Editing a minibinder against an (S)-ureidoglycine aminohydrolase cupin domain-containing protein

The binder covers a patch of strands and loops on its target, an (S)-ureidoglycine aminohydrolase cupin domain-containing protein. This surface includes a tryptophan, several acidic side chains and exposed backbone.

Target sequence: MKVQQIRQSIGIQGLDDWGTAGLPGTQEIRISGVQKVIPGSEAIDTGVFECTPGTYRRSVKQAEVMHFLAGRGRFTPDGEDTVHFTGGDTLFFAANTEGTWEVDETMRKVYVIF

Starting sequence of the 76-residue minibinder: RITVKRKGNFFRFVFPVEEDGEEKEAVALVRAYEDLDGEIKLRFKIFLAGEHSDLDLDDVSDEVEEMKEIAYRALQ

The predicted pose of the binder on its target:
């Protein structure tokens, strides 16, 4: 079995089209990415994710670690204080953390959902 | 009713689902991979379009089987 690699994740081109997102009546967000499937650990959802500016809800029920490669914005957990992010930041989400993303500049991240 | 776009071992399917009496659009991201035994398998990530909210595979099992058939046939 070979080690899988994405060189220079911040700069890779040709991400797969994942469709659109965004709150109804607001700016349409385009989402894209590339997933890596780890044989023997297929339940882990991991890869590179990119999202254009806009506002959308976080609806992932599992825990998640994300390292931002680029972008700028914020995440507001429901009923809690807003967390701001930019490239270089790492956010750690417990399972069932719901809230709202507000993306000001196209963001790209390496993510692990487990 | 299921539409597909393919790029190598990656497939993007779009299909209708019904939730609370309303027809909505779902997206399935499907990647073919080689498992530890050397067999080709499919990994699914399915969510509602627009909301990007995950769907349980068990809730769309008929569609999953159809998508498997389409993907495996294309990979021959």
């Amino acid at each position: 079995m070979k080690v899988q690699q994405i060189r220079q994740s911040i700069g890779i081109q040709g991400l797969d089209d994942w469709g659109t997102a965004g709150l109804p009546g607001t700016q349409e967000i385009r989402i894209s990415g590339v997933q890596k499937v780890i044989p023997g650990s297929e339940a882990i959802d991991t890869g590179v994710f990119e999202c254009t500016p806009g506002t959308y809800r976080r609806s992932v029920k599992q825990a998640e670690v994300m390292h931002f490669l680029a972008g700028r914005g914020r995440f507001t957990p429901d009923g809690e204080d807003t967390v701001h992010f930019t490239g270089g930041d790492t956010l750690f989400f417990a399972a069932n953390t719901e809230g709202t993303w507000e993306v000001d500049e196209t963001m790209r991240k390496v993510y692990v959902i487990f | 009713r299921i539409t597909v776009k393919r790029k190598g071992n990656f497939f993007r399917f779009v299909f209708p689902v019904e939730e609370d009496g309303e027809e909505k659009e779902a997206v399935a991201l499907v990647r073919a991979y080689e498992d530890l035994d050397g067999e080709i398998k499919l990994r699914f990530k399915i969510f509602l379009a627009g909301e990007h909210s995950d769907l349980d595979l068990d809730d769309v099992s008929d569609e999953v089987e159809e998508m498997k058939e389409i993907a495996y046939r294309a990979l021959q």

However plausible, the structures and binding effects described here are computed, not measured. Each variant is built from and compared with the best design so far, called the reference.

D54P changes the binder's Asp54, which lies in the fifth strand and grazes the target's Ser59. The variant comes out ahead in the prediction and becomes the reference. Proline also only grazes Ser59, while binder Arg12 gains packing against target Asp17. Proline may help by restricting the backbone, but its own contacts do not explain the gain.

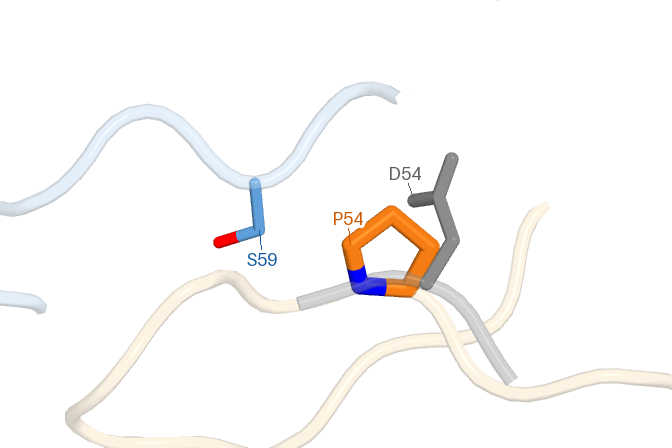
D54P beside target Ser59, with the old side chain gray, the new one orange and the target blue. Dashes in these pictures mark polar contacts in a single prediction; the discussion ignores those that don't recur across predictions.

K7N+L36E+G50P alters the binder's first strand and two loops. Lys7 forms a salt bridge with target Asp16 and hydrogen bonds to the backbone of target Gly14. Leu36 rests on target Pro39 and Gly40, and Gly50 bonds backbone to backbone with target Thr20 and Gly22. The combination is expected to reduce affinity. Glu36 reaches target Met1 and Pro39, but Asn7 loses the lysine's bonds and Pro50 holds only Gly22, a plausible shared cost.

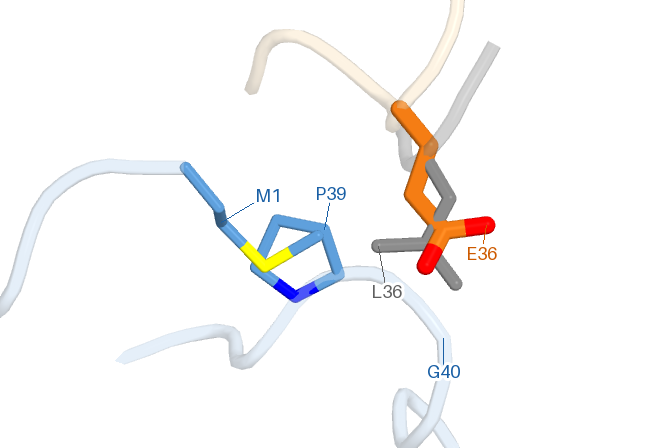
L36E with target Met1, Pro39 and Gly40.

G50K changes only the loop glycine bonded to target Thr20 and Gly22. It comes out far behind in the prediction, and the binder cannot be placed reliably. Glycine allows backbone shapes that other residues resist, which may matter for the loop in this sequence context.

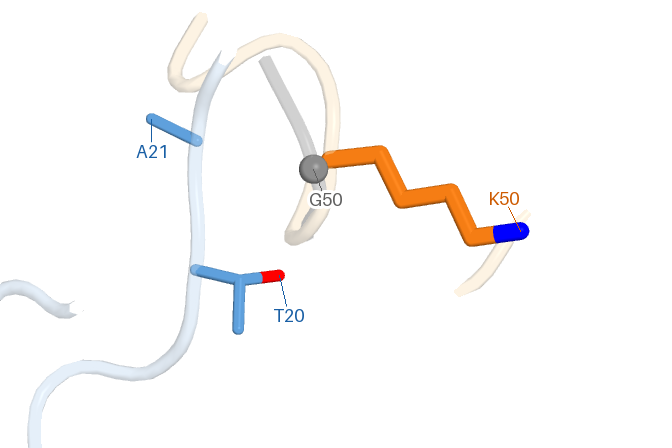
G50K laid onto the reference pose, near target Thr20 and Ala21.

F10I+L36F+P54A replaces second-strand Phe10, which lies against target Asp16, along with Leu36 on target Pro39 and Gly40 and Pro54 near target Ser59. This is expected to be a much weaker binder. No dependable binding arrangement emerges, so the contacts cannot single out a cause.

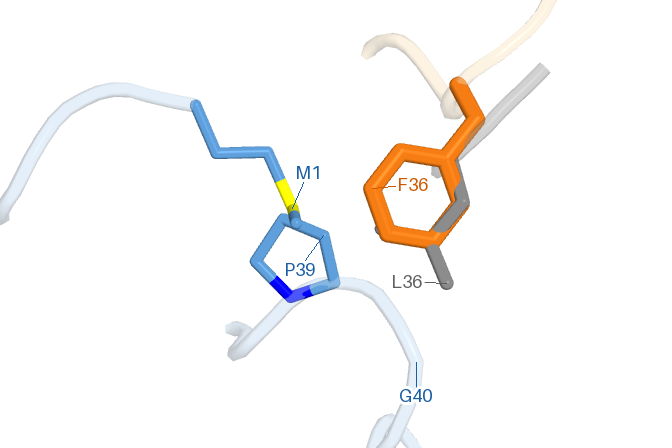
L36F with target Met1, Pro39 and Gly40.

R12A+F47V+E51R shortens Arg12, which bonds to the backbone of target Asp17, and Phe47, which meets target Trp18 from the fourth strand. It also reverses the charge of Glu51, loosely near target Thr20 and Arg57. The edits are expected to reduce affinity sharply. The binder's placement is uncertain, but lost packing, lost hydrogen bonding and charge repulsion are all possible causes.

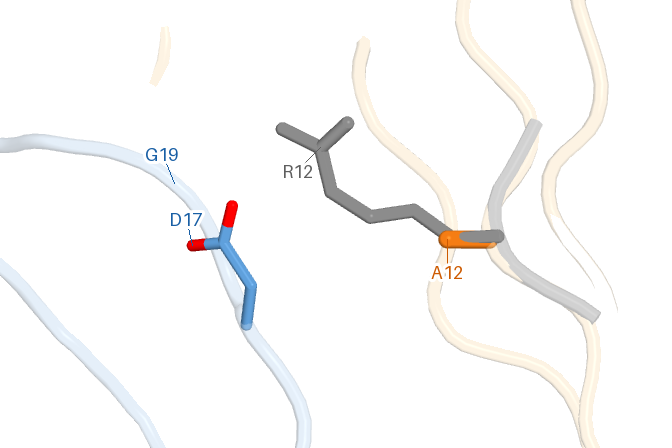
R12A laid onto the reference pose, near target Asp17 and Gly19.

F10Y+Y33K+E34S changes Phe10 at target Asp16 and two third-strand residues. Tyr33 lies on target Val37 and Glu42 and hydrogen bonds to the latter, while Glu34 brushes target Pro39. In the prediction it falls far behind, with no trustworthy pose. Losing the ring at position 33 may contribute, though that edit is not isolated.

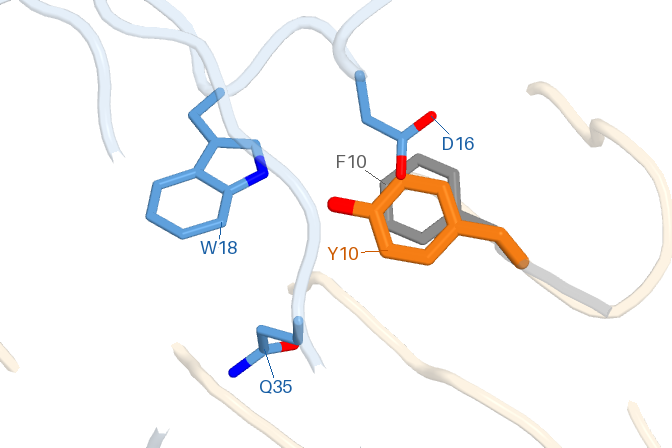
F10Y laid onto the reference pose, near target Asp16, Trp18 and Gln35.

K7D+G50P+E51N replaces Lys7, bonded to target Gly14 and Asp16, Gly50, bonded to target Thr20 and Gly22, and the lightly engaged Glu51. A weaker binder is expected. Asp7 sets a negative charge beside target Asp16, and Pro50, which has no amide hydrogen, loses the glycine's bonds. These costs probably outweigh new backbone bonds from binder Asn51 and His52 to target Ser59.

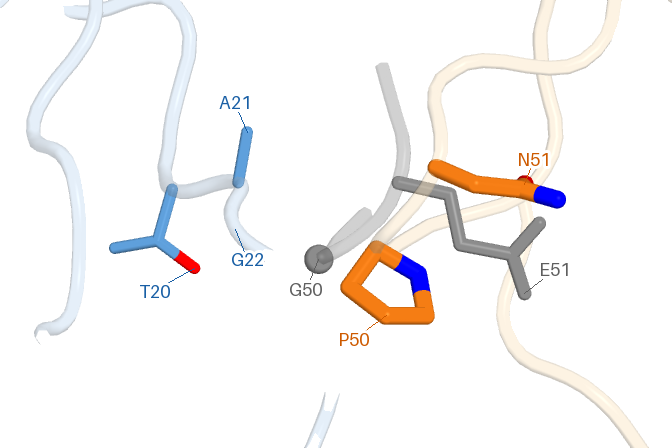
G50P+E51N with target Thr20, Ala21 and Gly22.

F10L+G50A+S53V alters Phe10 at target Asp16, Gly50 at target Thr20 and Gly22, and Ser53, which skims target Ser59. This variant comes out behind in the prediction. Leu10 still meets Asp16, but Ala50 loses the backbone bonds and binder Arg43 stops packing against target Asp45. A new bond from binder Ala49 to Thr20 apparently does not compensate.

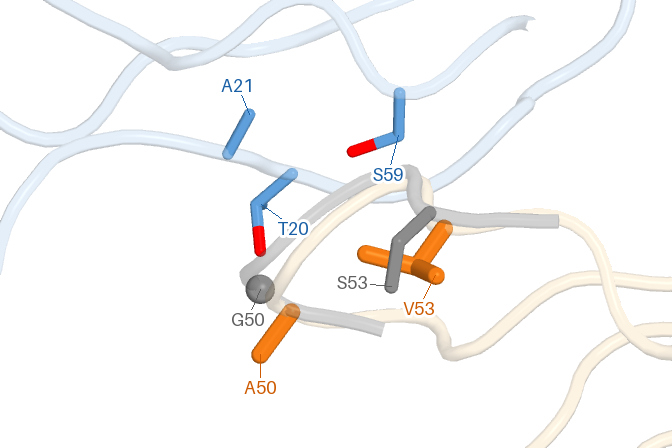
G50A+S53V with target Thr20, Ala21 and Ser59.

D35E lengthens a third-strand aspartate that only just reaches target Pro39 and Glu42. It is expected to reduce affinity greatly. The longer side chain brings its charge close to Glu42, and binder Tyr33 loses its hydrogen bond to that residue. Repulsion is the likely reason, showing how disruptive a conservative substitution can be.

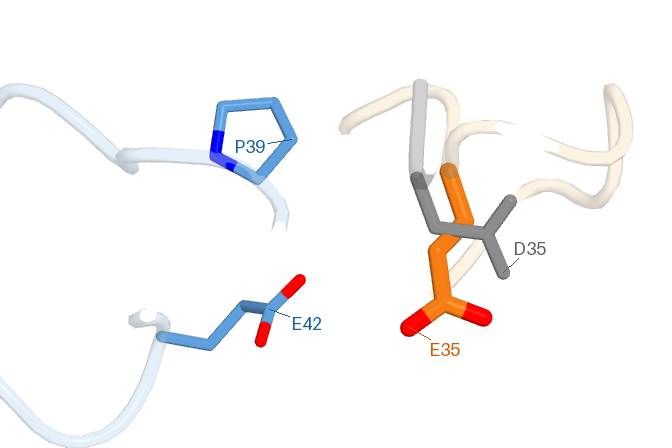
D35E with target Pro39 and Glu42.

R31S removes a third-strand arginine that pairs with target Asp16, bonds to the backbone of target Gln35 and lies against target Val37. The variant comes out about level in the prediction, and the reference stays. Serine makes only glancing contact, so the contacts do not explain the tie. A well-connected residue need not contribute much overall.

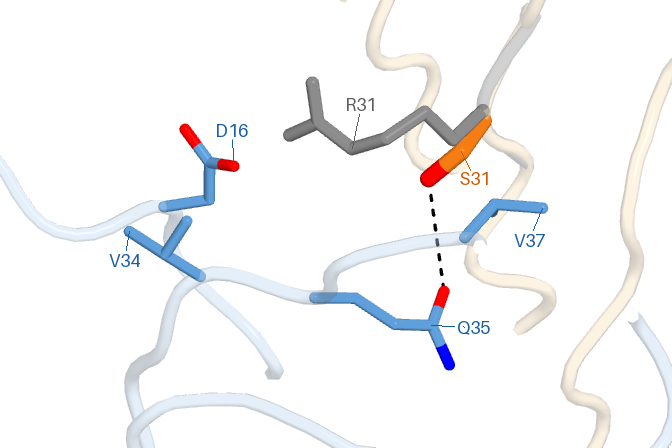
R31S with target Asp16, Val34, Gln35 and Val37.

L29F+L36F enlarges third-strand Leu29, on target Trp18, and Leu36, on target Pro39 and Gly40. The result is expected to be a far weaker binder, and its position on the target is unresolved. The rings may be too bulky. Both variants containing L36F fare very poorly, but neither tests it alone.

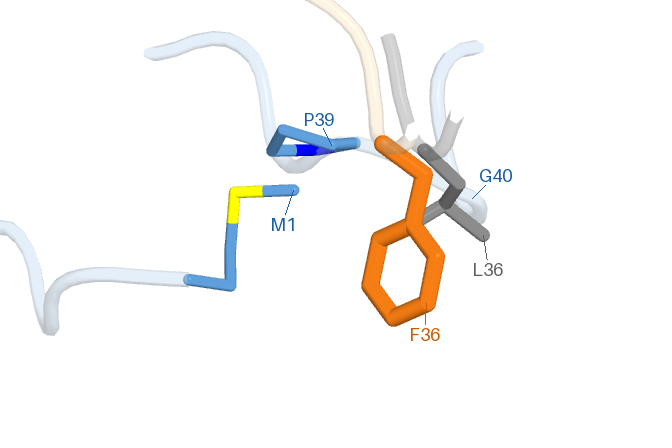
L36F beside target Met1, Pro39 and Gly40.

D35R+F47V reverses the charge of Asp35, near target Pro39 and Glu42, and shrinks Phe47, on target Trp18. The pair lands behind in the prediction. Arg35 hardly reaches Glu42, Val47 has no lasting target contact, and binder Arg31 now sits near the like charge of target Lys36. Lost aromatic packing is a likely contributor.

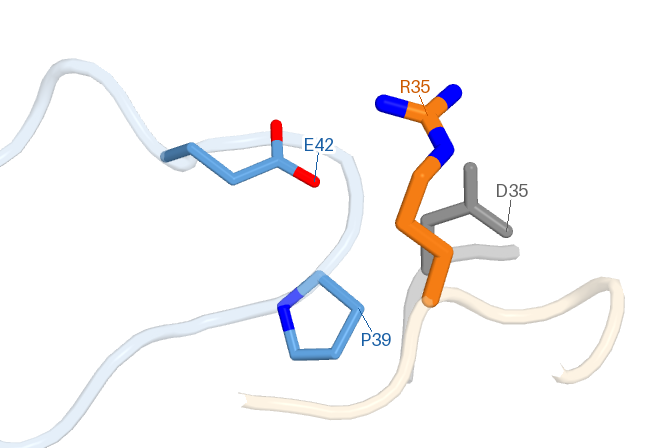
D35R with target Pro39 and Glu42.

L29R+R31Y+E34G reworks the third strand, where Leu29 meets target Trp18, Arg31 engages target Asp16, Gln35 and Val37, and Glu34 brushes target Pro39. A large reduction in affinity is expected. Arg29 still lies on Trp18 and Tyr31 on Gln35, but binder Lys7 and Arg12 lose their bonds to the target. A charge in place of leucine may unsettle this region.

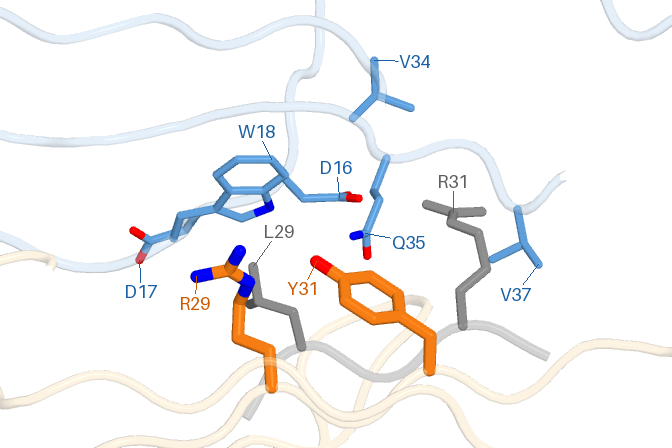
L29R+R31Y with target Asp16, Trp18, Gln35 and their neighbors.

K45R+F47S changes two fourth-strand residues that touch target Trp18. Lys45 also lies along target Gln35 and forms a salt bridge with target Asp45. This variant is expected to be a weaker binder. Arg45 keeps the bridge and adds a hydrogen bond to target Tyr111, but Ser47 makes no steady contact, again suggesting that the ring matters.

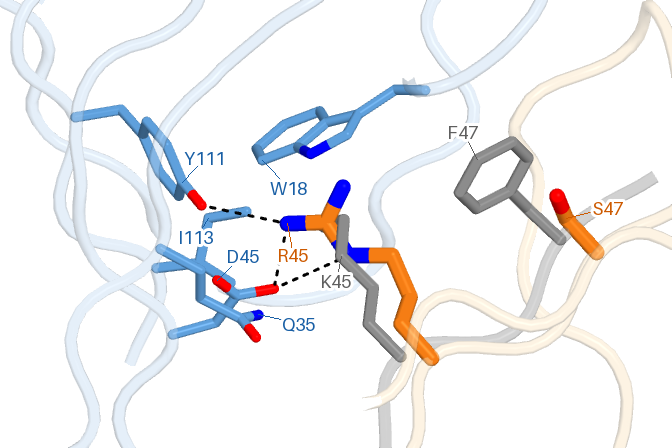
K45R+F47S with target Trp18, Gln35, Asp45, Tyr111 and Ile113.

I2M+L36E replaces Ile2, a loop residue without lasting target contact, and Leu36, on target Pro39 and Gly40. The edits are expected to enhance affinity, and both are carried forward. Met2 remains unengaged and Glu36 touches the target only lightly. Elsewhere, binder Glu51 gains packing against target Arg57, and binder His52 gains packing and a backbone bond with target Arg58. The benefit may be indirect and cannot be assigned to either edit.

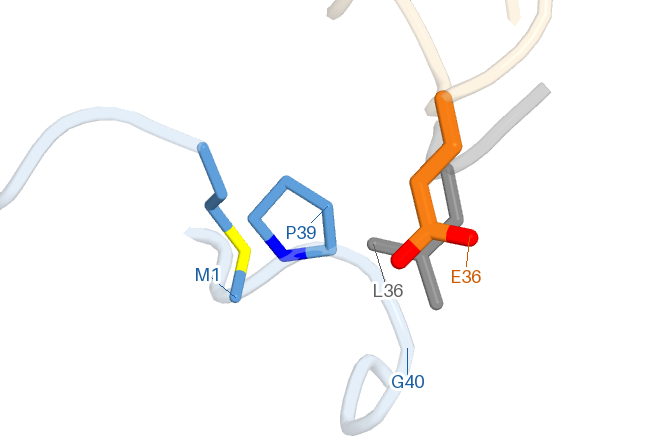
L36E beside target Met1, Pro39 and Gly40.

R43N+G50K+H52F involves fourth-strand Arg43, which lies on target Val37 and Asp45 and bonds to the target backbone from Glu42 to Ile44. Gly50 bonds to target Thr20 and Gly22, and fifth-strand His52 meets target Trp18, Ile31, Phe49 and Arg58. The variant comes out ahead in the prediction and becomes the reference. Asn43 keeps only Val37 and Lys50 only Gly22, while Phe52 nestles among target Trp18, Ile31, Phe49 and Tyr56. That largely nonpolar cluster plausibly suits phenylalanine better than histidine, though H52F is not tested separately. G50K, so costly alone, is tolerated in this setting.

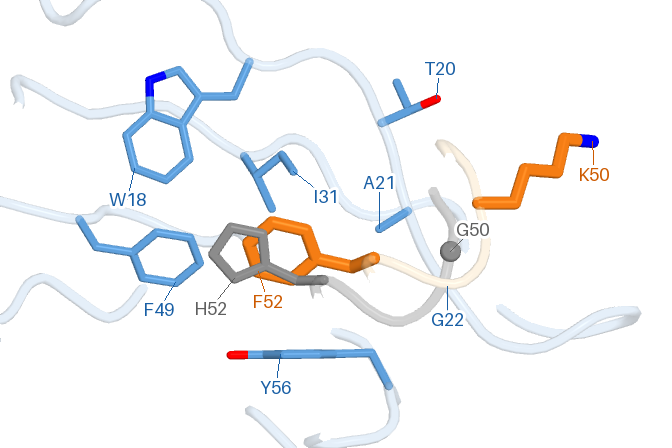
G50K+H52F with target Trp18, Thr20, Gly22, Ile31, Phe49 and Tyr56.

Y33W+N43M+A49K changes Tyr33, on target Val37 and Glu42, Asn43, also on Val37, and loop residue Ala49, which skims target Thr20 and Ala21. Together these are expected to reduce affinity. Trp33 keeps the packing but not the hydrogen bond to Glu42, and binder Glu36 slips off target Pro39. Those losses may outweigh the new contact of Met43 with target Gln35.

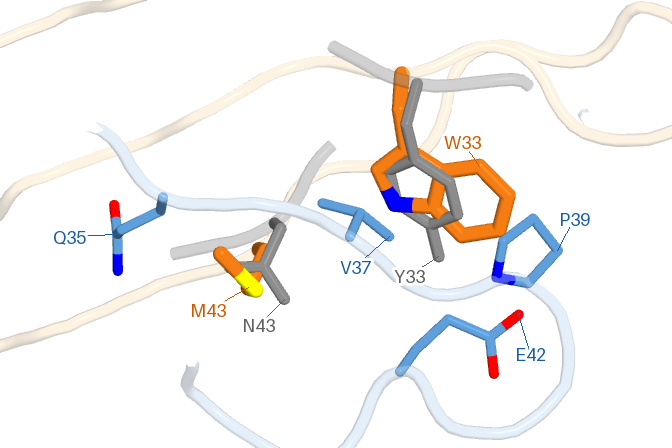
Y33W+N43M with target Gln35, Val37, Pro39 and Glu42.

F10L+F52V+P54D replaces Phe10 at target Asp16, Phe52 in the target's nonpolar cluster, and Pro54, now resting on target Ser59 and Val60. The prediction puts it far behind, and the binder sits differently. Leu10 moves to target Trp18, Val52 merely grazes target Pro24, and Asp54 has no stable contact. Valine may be too small to anchor the binder in the cluster.

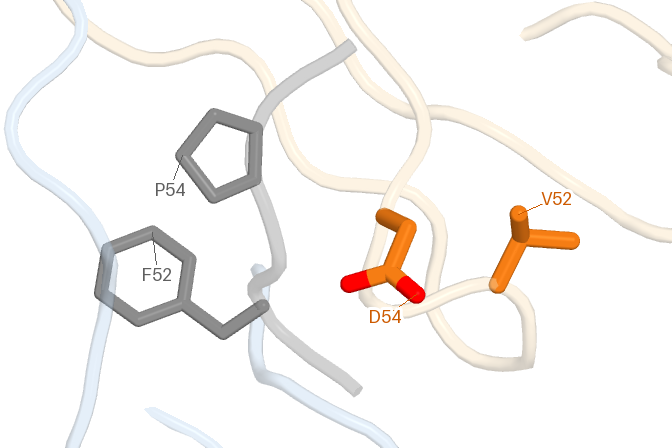
F52V+P54D, with the old binder laid onto the new pose and no target residue close enough to draw.

The best design overall carries I2M+L36E+R43N+G50K+H52F+D54P. It comes out far ahead of the start in the prediction, with a confidently modelled interface.

Final sequence: RMTVKRKGNFFRFVFPVEEDGEEKEAVALVRAYEDEDGEIKLNFKIFLAKEFSPLDLDDVSDEVEEMKEIAYRALQ

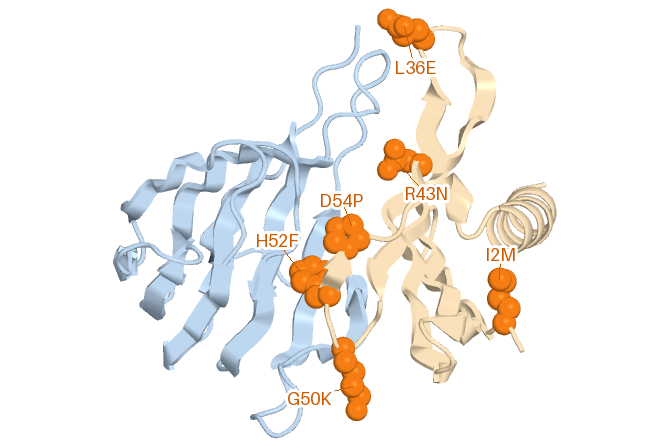
The final complex, with the target pale blue, the binder pale orange and side chains that differ from the start as orange spheres.

The predictions favor a binder that covers the target's Trp18, Ile31, Phe49 and Tyr56 with nonpolar side chains: leucine at binder position 29 and phenylalanine at 47 and 52. Around these, they favor Lys7 and Phe10 at target Asp16, Arg12 at target Asp17, Tyr33 at target Glu42, Lys45 at target Asp45, and Pro54 by target Ser59. Most of these preferences are inferred from combined edits.

Binder position 31 tolerates serine, and 36 and 43 can hold glutamate and asparagine. The loop at position 50 is sensitive: every reference keeps its backbone bond to target Gly22, and lysine is accepted there only alongside other edits. The predictions argue against shrinking the rings at 47 and 52, adding bulk or charge at 29, placing phenylalanine at 36, and bringing negative charge close to the target's Asp16 or Glu42.